Nanobody variants against an SCP domain-containing protein from Chondrichthyes

Target sequence: MAVLKSLQTKLTESSTKAHNSYRKIHQAPPLTYNKEITKECQEWANYLAPAGKMEHSTTKNGENIWYKWATDLGEVFGKEAVDAWYNEIKDYNFNEPGFKSETGHFTQLVWKSTTEMGIAYAVHENVAIAVAQYSPAGNITNPSFFEENVLPPATSNTGLIAYW

Starting nanobody, numbered sequentially like the target: QVQLQESGGGLVQAGGSLRLSCAASGTTDKSFWDGWYRQAPGKQREWVAGILYEGLTRYADFVKGRFTISRDNAKNTVFLQMNSLKPEDTAVYYCNRQLLKGDPDTDPWGKGTQVTVSS

Predicted starting complex, target first:
Amino acid sequence: MAVLKSLQTKLTESSTKAHNSYRKIHQAPPLTYNKEITKECQEWANYLAPAGKMEHSTTKNGENIWYKWATDLGEVFGKEAVDAWYNEIKDYNFNEPGFKSETGHFTQLVWKSTTEMGIAYAVHENVAIAVAQYSPAGNITNPSFFEENVLPPATSNTGLIAYW
Amino acid sequence: QVQLQESGGGLVQAGGSLRLSCAASGTTDKSFWDGWYRQAPGKQREWVAGILYEGLTRYADFVKGRFTISRDNAKNTVFLQMNSLKPEDTAVYYCNRQLLKGDPDTDPWGKGTQVTVSS
């Protein structure tokens, strides 16, 4: 099912804000929202939701996918998917930087060299899908890339509590 | 499945040049990082250079401007132009495609091409 345009805008704005709040914690510049990337995300989300699948598209961009199944989905919030991706930080070892499937959404989300994003949602029956894409793509495993792009939480006087 | 095939290796005198090619076939996924690696006898494989689909490049420090990575997306081919070659550049050179949305343990490697630099 397509999500209404006004709801799509609200979800996209809250999701982008959530990304940039998390990125600030990790000393990563804010991502710029990109409408063309979001269009790709929407097309893919619209495919995945009725198909009931969790699979990546053929995009050149980095890609995070969030899937929720429930007998009662309730209200879908933009921050929920972003929180799920960010919370992988609990399994990330900053003393052993690198890629693991359990932390790959988190590391892409905070990837310092990524500059643009898009994000879109689709709902079909009991399934909600979020698709986010990132340009340039992150998670490059060559020496020093994770160390340079996935910084630990900054020391901050704002009172935020970093999780890991 | 993505398959990679290197070519362009050979024997060259110090100070000379070679151009390596890595032809990829298979899936049309574009979210990848293509890299050149090298392994000399008795040494660990080391990264040389890498490139994204859209052309952003990075190089290992030892390259010091001597090598240039490039790509032709229409031919799904990655190149390594190696200039000012030194005997310590002698190694088997491999290409690898890291699929940035997948498990890196399953990323394809080429079979390698020998580069030998004589003094």
């Amino acid at each position: 099912m397509a999500v209404l345009k006004s709801l799509q805008t609200k979800l996209t704005e809250s999701s982008t804000k959530a990304h940039n709040s998390y990125r600030k914690i990790h000393q990563a510049p804010p991502l710029t929202y990109n409408k063309e990337i979001t269009k790709e995300c929407q097309e893919w989300a619209n495919y995945l939701a009725p198909a009931g699948k969790m699979e990546h598209s053929t995009t050149k961009n980095g890609e995070n996918i969030w899937y929720k199944w429930a007998t009662d989905l309730g209200e879908v919030f933009g921050k929920e998917a972003v929180d799920a991706w960010y919370n992988e930080i609990k399994d990330y070892n900053f003393n052993e930087p690198g890629f693991k499937s359990e932390t790959g959404h988190f590391t892409q989300l905070v990837w310092k060299s990524t500059t643009e994003m898009g994000i879109a949602y689709a709902v079909h029956e009991n399934v909600a899908i979020a698709v986010a894409q990132y340009s340039p793509a992150g998670n490059i495993t060559n020496p020093s890339f994770f160390e340079e792009n996935v910084l630990p939480p900054a020391t901050s006087n704002t009172g935020l509590i970093a999780y890991w | 499945q993505v398959q990679l095939q290197e070519s362009g290796g050979g024997l060259v005198q110090a100070g000379g040049s070679l151009r390596l090619s890595c032809a990829a076939s298979g899936t049309t996924d574009k979210s990848f990082w293509d890299g050149w690696y090298r392994q000399a006898p008795g040494k660990q494989r080391e990264w040389v250079a890498g490139i994204l689909y859209e052309g952003l490049t990075r190089y290992a420090d030892f390259v010091k401007g001597r090598f240039t990575i490039s790509r032709d997306n229409a031919k799904n081919t990655v190149f390594l132009q190696m200039n000012s070659l030194k005997p310590e550049d002698t190694a088997v050179y491999y290409c690898n495609r890291q699929l940035l949305k997948g498990d890196p343990d399953t990323d394809p490697w080429g079979k390698g091409t020998q580069v030998t630099v004589s003094s």

All structures and binding effects described here were computed with a model, and none was measured.

The first variant, L52Y in CDR2, had higher predicted affinity than the starting design and became the running best. The binder's Leu52 had only grazed the target's Pro136, Ala137 and Ile140. Tyr52 lay against all three and hydrogen-bonded to the Ala137 backbone, suggesting that this loop suits a broad ring with a polar tip. Elsewhere, the binder's Glu54 reached target Lys60, while its Lys30 lost a backbone hydrogen bond to target Thr58.

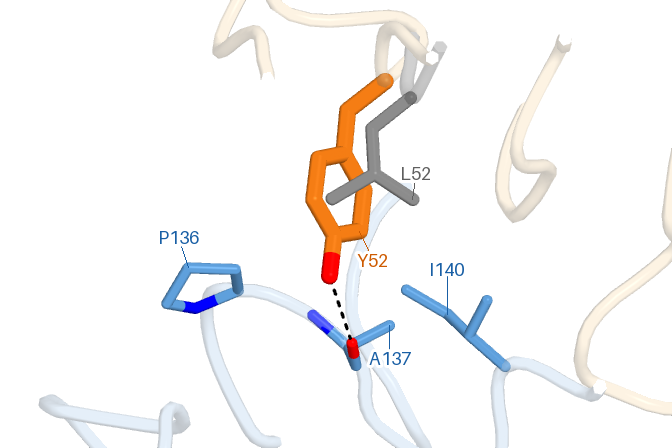
L52Y beside target Pro136, Ala137 and Ile140, with the old side chain gray, the new one orange and target residues blue. Throughout, dashed lines are the polar contacts of just the one model drawn; the text follows the consensus of the predictions, so the two can differ.

Combining K30D in CDR1 with K101L in CDR3 made predicted affinity far lower, and no reliable binding position emerged. Lys30 had rested against target Lys60, and Lys101 had touched target His56 and hydrogen-bonded to the backbone of Ser57 and Thr59. A leucine side chain cannot donate such bonds, which may have mattered, though neither change was tested alone.

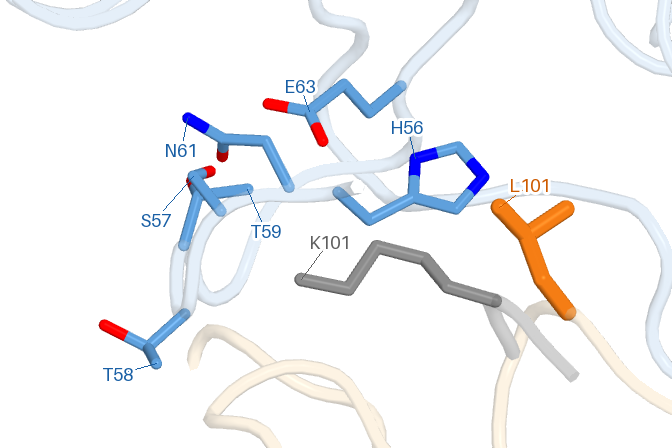
K101L laid onto the earlier pose, near target His56, Ser57 and Thr59.

With R58H in CDR2 and L99N in CDR3, the predicted effect was positive, and both changes joined the running best. His58 kept the contact that Arg58 had made with target Phe145 but gave up a salt bridge to Glu148. Binder position 99 had no stable contact with the target before or after. The contacts therefore did not explain the gain.

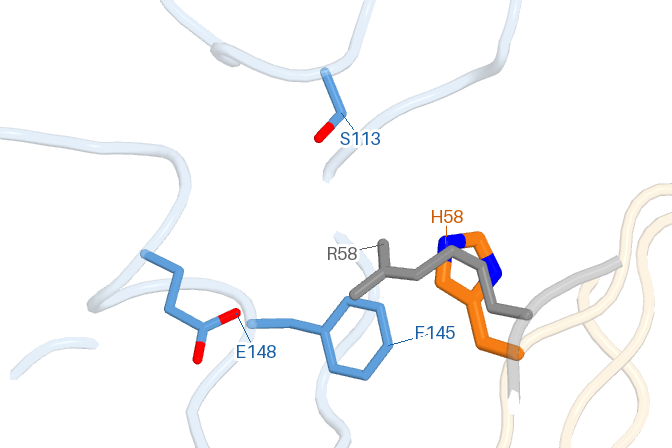
R58H with target Phe145 and Glu148.

The next variant carried W33F in CDR1, E54D in CDR2 and L100Y in CDR3. Its predicted affinity was higher, making it the running best. Phe33 lost the tryptophan's hydrogen bond to target Asn142 but nestled against Ile140, Asn142 and Phe145. Asp54 formed a salt bridge with target Lys60, which Glu54 had only brushed in the preceding design. Tyr100 kept the leucine's contacts with target Ala137 and Ile140 and also reached Lys60, hydrogen-bonding to its backbone, so that one side chain spanned two target loops.

Around these changes, the binder's Lys30 regained its bond to Thr58 and its Trp47 met target Pro143. Binder Ser31 bonded differently to the Thr59 backbone and let go of Lys60 and Asn61. The firmer hold on Lys60 was a plausible source of the gain, but no single change could be credited.

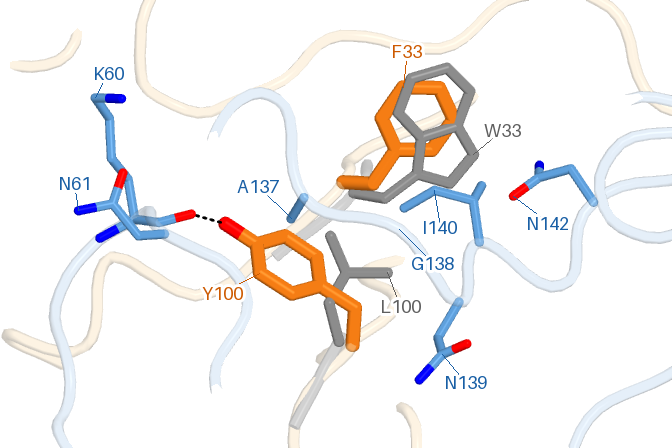
L100Y and W33F among target Lys60, Ala137, Ile140 and Asn142.

L56D in CDR2 left predicted affinity about the same, and the running best kept its leucine. Leu56 had leaned on target Pro136, whereas Asp56 hardly reached it. That hydrophobic contact apparently contributed little.

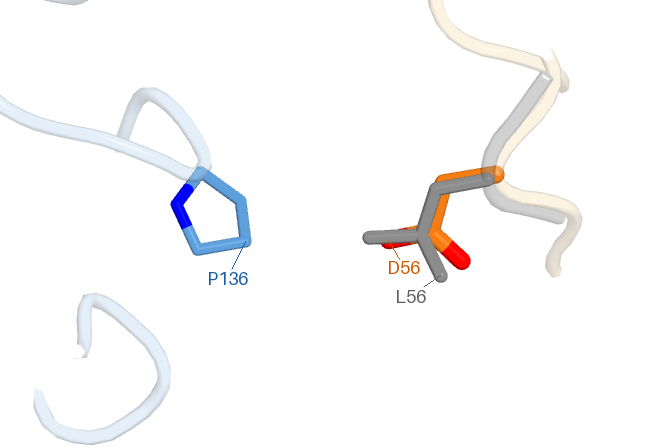
L56D next to target Pro136.

For S31R in CDR1 together with Y100F, the predicted effect was strongly negative. Arg31 traded the serine's hydrogen bond to the target's Thr59 backbone for contacts with His56, Lys60 and Asn61 and a salt bridge to Glu63. Phe100, lacking the hydroxyl, lost the bond to the Lys60 backbone and touched only Ile140. The binder's Asp29 and Lys30 also released target Thr58, and its Lys101 left His56. The new salt bridge evidently did not make up for these losses.

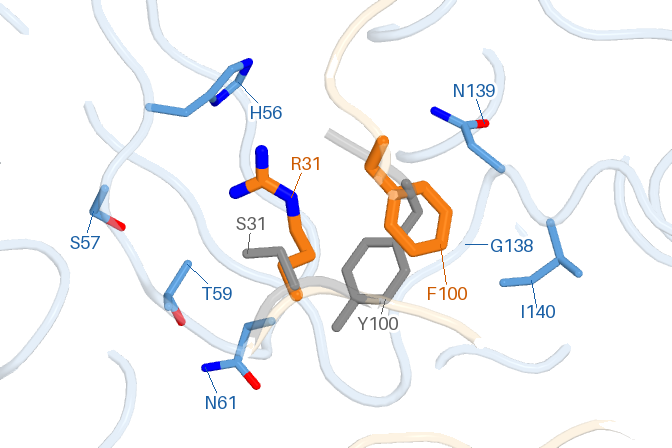
S31R and Y100F with target His56, Thr59, Asn61 and Ile140.

Predicted affinity was far lower with D29F and K30T in CDR1 plus Y52K, and the model could not place this variant with confidence. In the running best, Asp29 touched target Thr58, while Lys30 made a backbone bond to it and lay along Thr59 and Lys60. A flexible, charged lysine at 52 would probably be a poor substitute for a ring against target Pro136, Ala137 and Ile140, but any of the changes could have contributed.

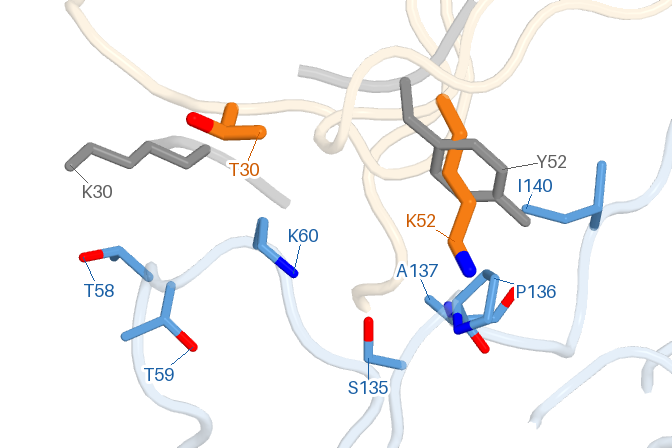
Y52K and K30T laid onto the earlier pose, near target Thr58, Lys60, Pro136 and Ile140.

Y53L in CDR2, paired with K101T, also gave much lower predicted affinity and an uncertain binding position. Tyr53 had made no lasting target contact. Lys101, by contrast, had touched target His56, Gly62 and Glu63 and hydrogen-bonded to the backbone of Ser57, Thr59 and Asn61, as well as to the Ser57 side chain. Threonine is too short to span that network, making K101T the likelier cause.

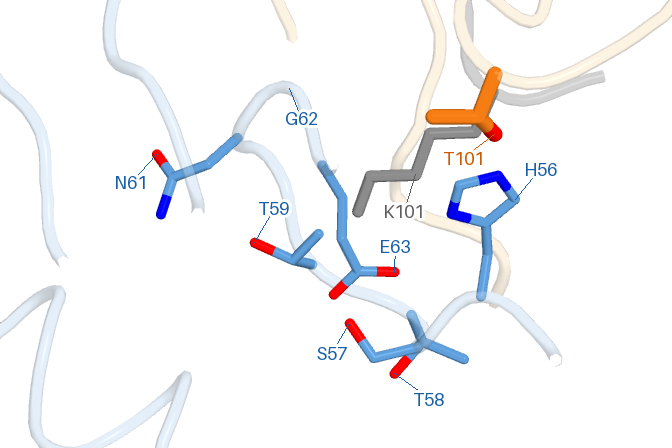
K101T with target His56, Ser57, Thr59, Asn61 and Glu63.

D29N with Y52R had a large negative predicted effect, leaving no trustworthy model of the complex. Asparagine kept the size of Asp29, next to target Thr58, but removed its charge. Arginine put a charge where Tyr52 had covered the nonpolar side chains of target Pro136, Ala137 and Ile140. As with lysine, a mismatch there was plausible but unproven.

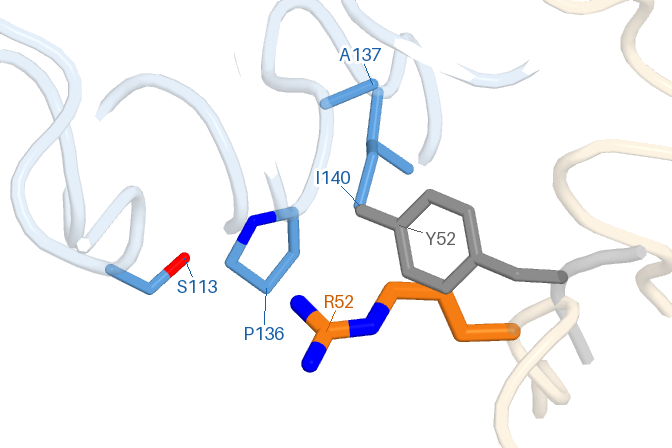
Y52R beside target Pro136, Ala137 and Ile140.

Two phenylalanines in CDR2, L56F and H58F, brought predicted affinity far below the running best. Phe56 still touched target Pro136 and Phe58 still touched target Phe145, just as their predecessors had. The contacts offered no explanation for the drop.

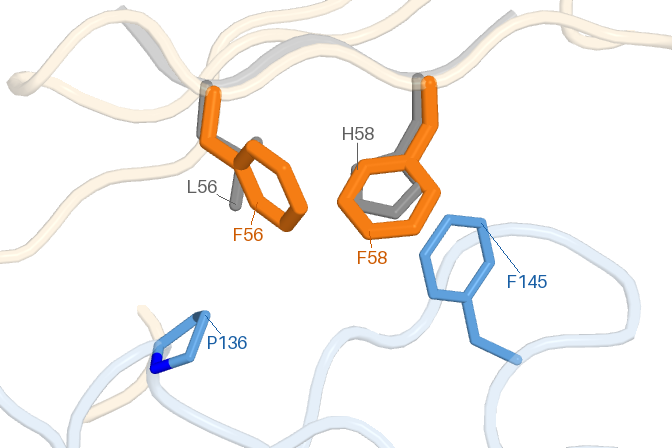
H58F and L56F with target Phe145 and Pro136.

When K30T was combined with S31Y, predicted affinity was much lower. Thr30 kept none of the lysine's contacts with target Thr58, Thr59 and Lys60. Tyr31 lost the serine's bond to the Thr59 backbone and only skimmed Lys60, and the binder's Asp54 lost its salt bridge. A bulky ring at 31, a short branched residue at 30, or both may have unseated CDR1 from this loop.

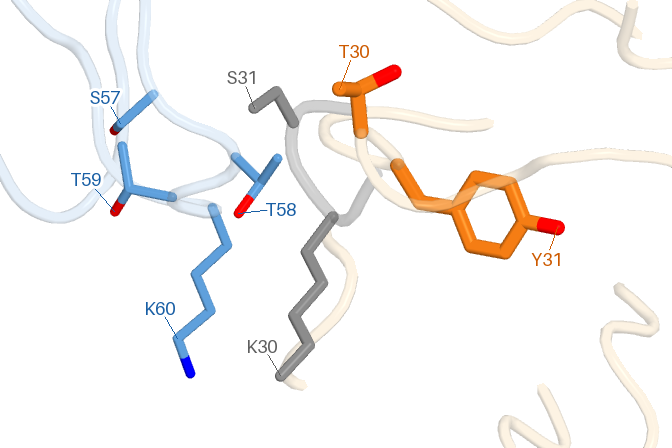
S31Y and K30T along target Thr58, Thr59 and Lys60.

The predicted effect of F33D, Y52L and D54E was strongly negative, and the binding position became unreliable. Asp33 put a charge where a ring had met target Ile140, Asn142 and Phe145. The other two changes restored starting residues that had earlier made only slight contact, in place of Tyr52 on the target's Pro136 loop and Asp54 at Lys60. The reversal at 52 agreed with the gain from L52Y alone.

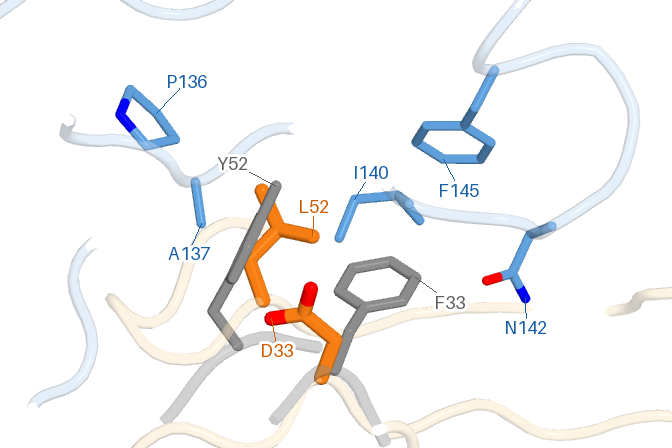
Y52L and F33D laid onto the earlier pose, near target Pro136, Ile140, Asn142 and Phe145.

D29E and D54N together yielded far lower predicted affinity, with no dependable placement on the target. Glu29 lengthened the side chain that had touched target Thr58, and Asn54 removed the charge needed for the salt bridge to target Lys60. Losing that pairing was a reasonable explanation, although the change at 29 could not be excluded.

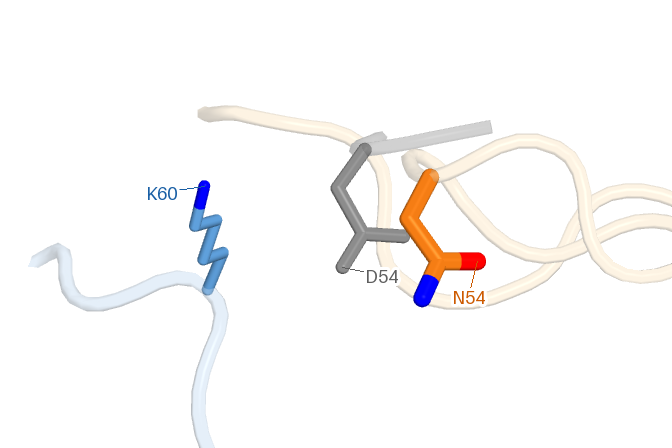
D54N beside target Lys60.

On its own, Y100W had a large negative predicted effect. Tyr100 had linked target Lys60 to Ala137 and Ile140, but Trp100 lay against His56, Thr59 and Glu63 instead. The binder's Phe32 picked up Ala137 and Ile140, while its Asp29, Lys30 and Ser31 lost their holds on target Thr58 and Thr59. The larger ring, with no hydroxyl, seemed unable to take the tyrosine's place between the loops.

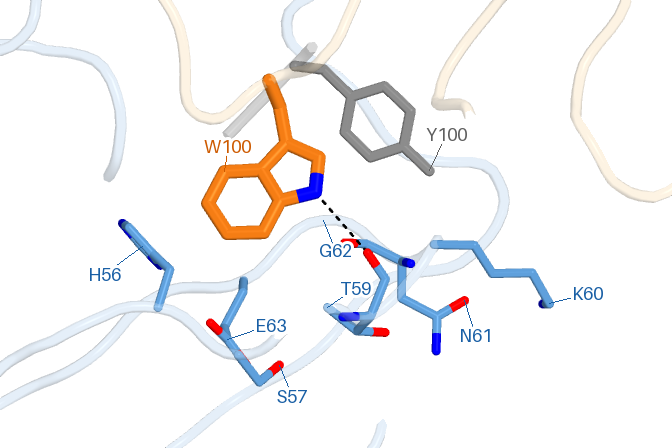
Y100W with target His56, Thr59, Lys60 and Glu63.

Predicted affinity was far lower for K30I with L56I. Ile30 touched only target Lys60, losing the Thr59 contact and the backbone bond to Thr58, and Ile56 scarcely met Pro136. The binder's Ser31 lost its hydrogen bond and Asp54 its salt bridge, although its Phe32 and Tyr53 reached Lys60 and Tyr100 bonded to the target's Glu63 backbone. Since loosening the Pro136 contact had been harmless in L56D, the branched residue at 30 was the stronger suspect.

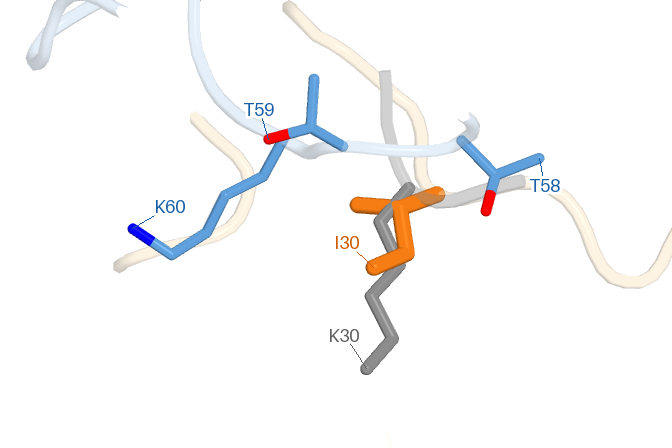
K30I along target Thr58, Thr59 and Lys60.

S31I, F33D and L56F together gave much lower predicted affinity and no credible binding position. Ile31 removed the hydroxyl available to the target's Thr59 backbone, Asp33 replaced the ring against Ile140 and Phe145, and Phe56 added bulk beside Pro136. Their separate effects could not be resolved.

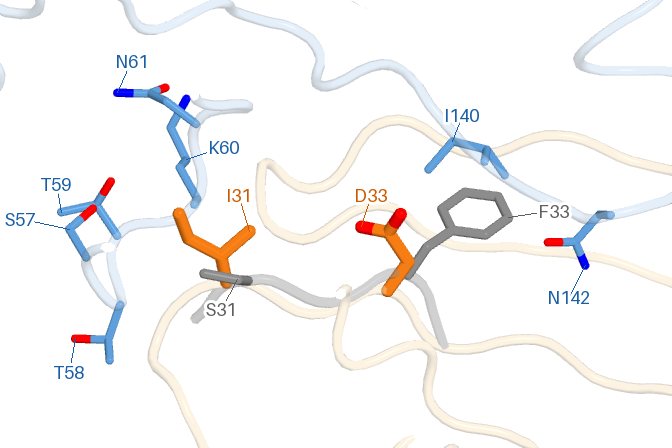
F33D and S31I laid onto the earlier pose, near target Thr59, Ile140 and Asn142.

The best design overall carried W33F, L52Y, E54D, R58H, L99N and L100Y. Its predicted affinity was far higher than that of the start, and its interface was modelled with confidence.

Final sequence: QVQLQESGGGLVQAGGSLRLSCAASGTTDKSFFDGWYRQAPGKQREWVAGIYYDGLTHYADFVKGRFTISRDNAKNTVFLQMNSLKPEDTAVYYCNRQNYKGDPDTDPWGKGTQVTVSS

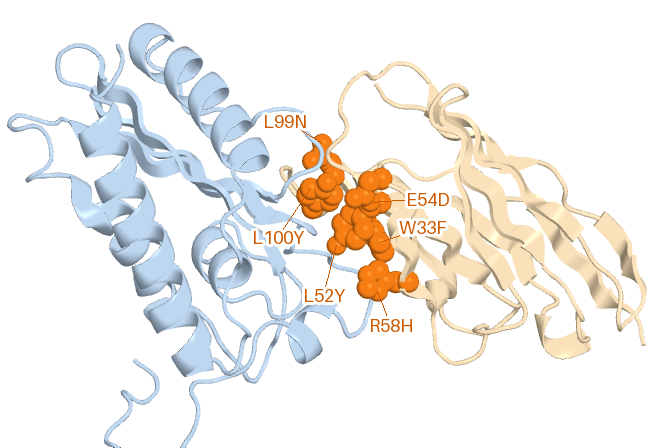
The whole final complex, with the target pale blue, the binder pale orange and side chains that differ from the start as orange spheres.

The predictions favored a binder that held two stretches of the target at once. From target His56 to Glu63 they favored polar partners: the binder's long Lys101 and small Ser31 bonding to the backbone, Asp29 and Lys30 along Thr58, and an acidic Asp54 facing Lys60. From target Pro136 to Phe145 they favored rings, namely binder Tyr52, Phe33, His58 and framework Trp47, supported by hydrogen bonds from Tyr37 and Gln98. Binder Tyr100 joined the two stretches. The evidence was firmest for tyrosine at 52 and 100, where single changes were tested, while position 56 tolerated aspartate.

The predictions argued against tryptophan at binder position 100. Less certainly, since these changes came in combinations, they disfavored phenylalanine at 100 or at 56 and 58, charge at 33 or 52, bulk at 31, short or branched residues at 30 or 101, and replacing either Asp29 or Asp54.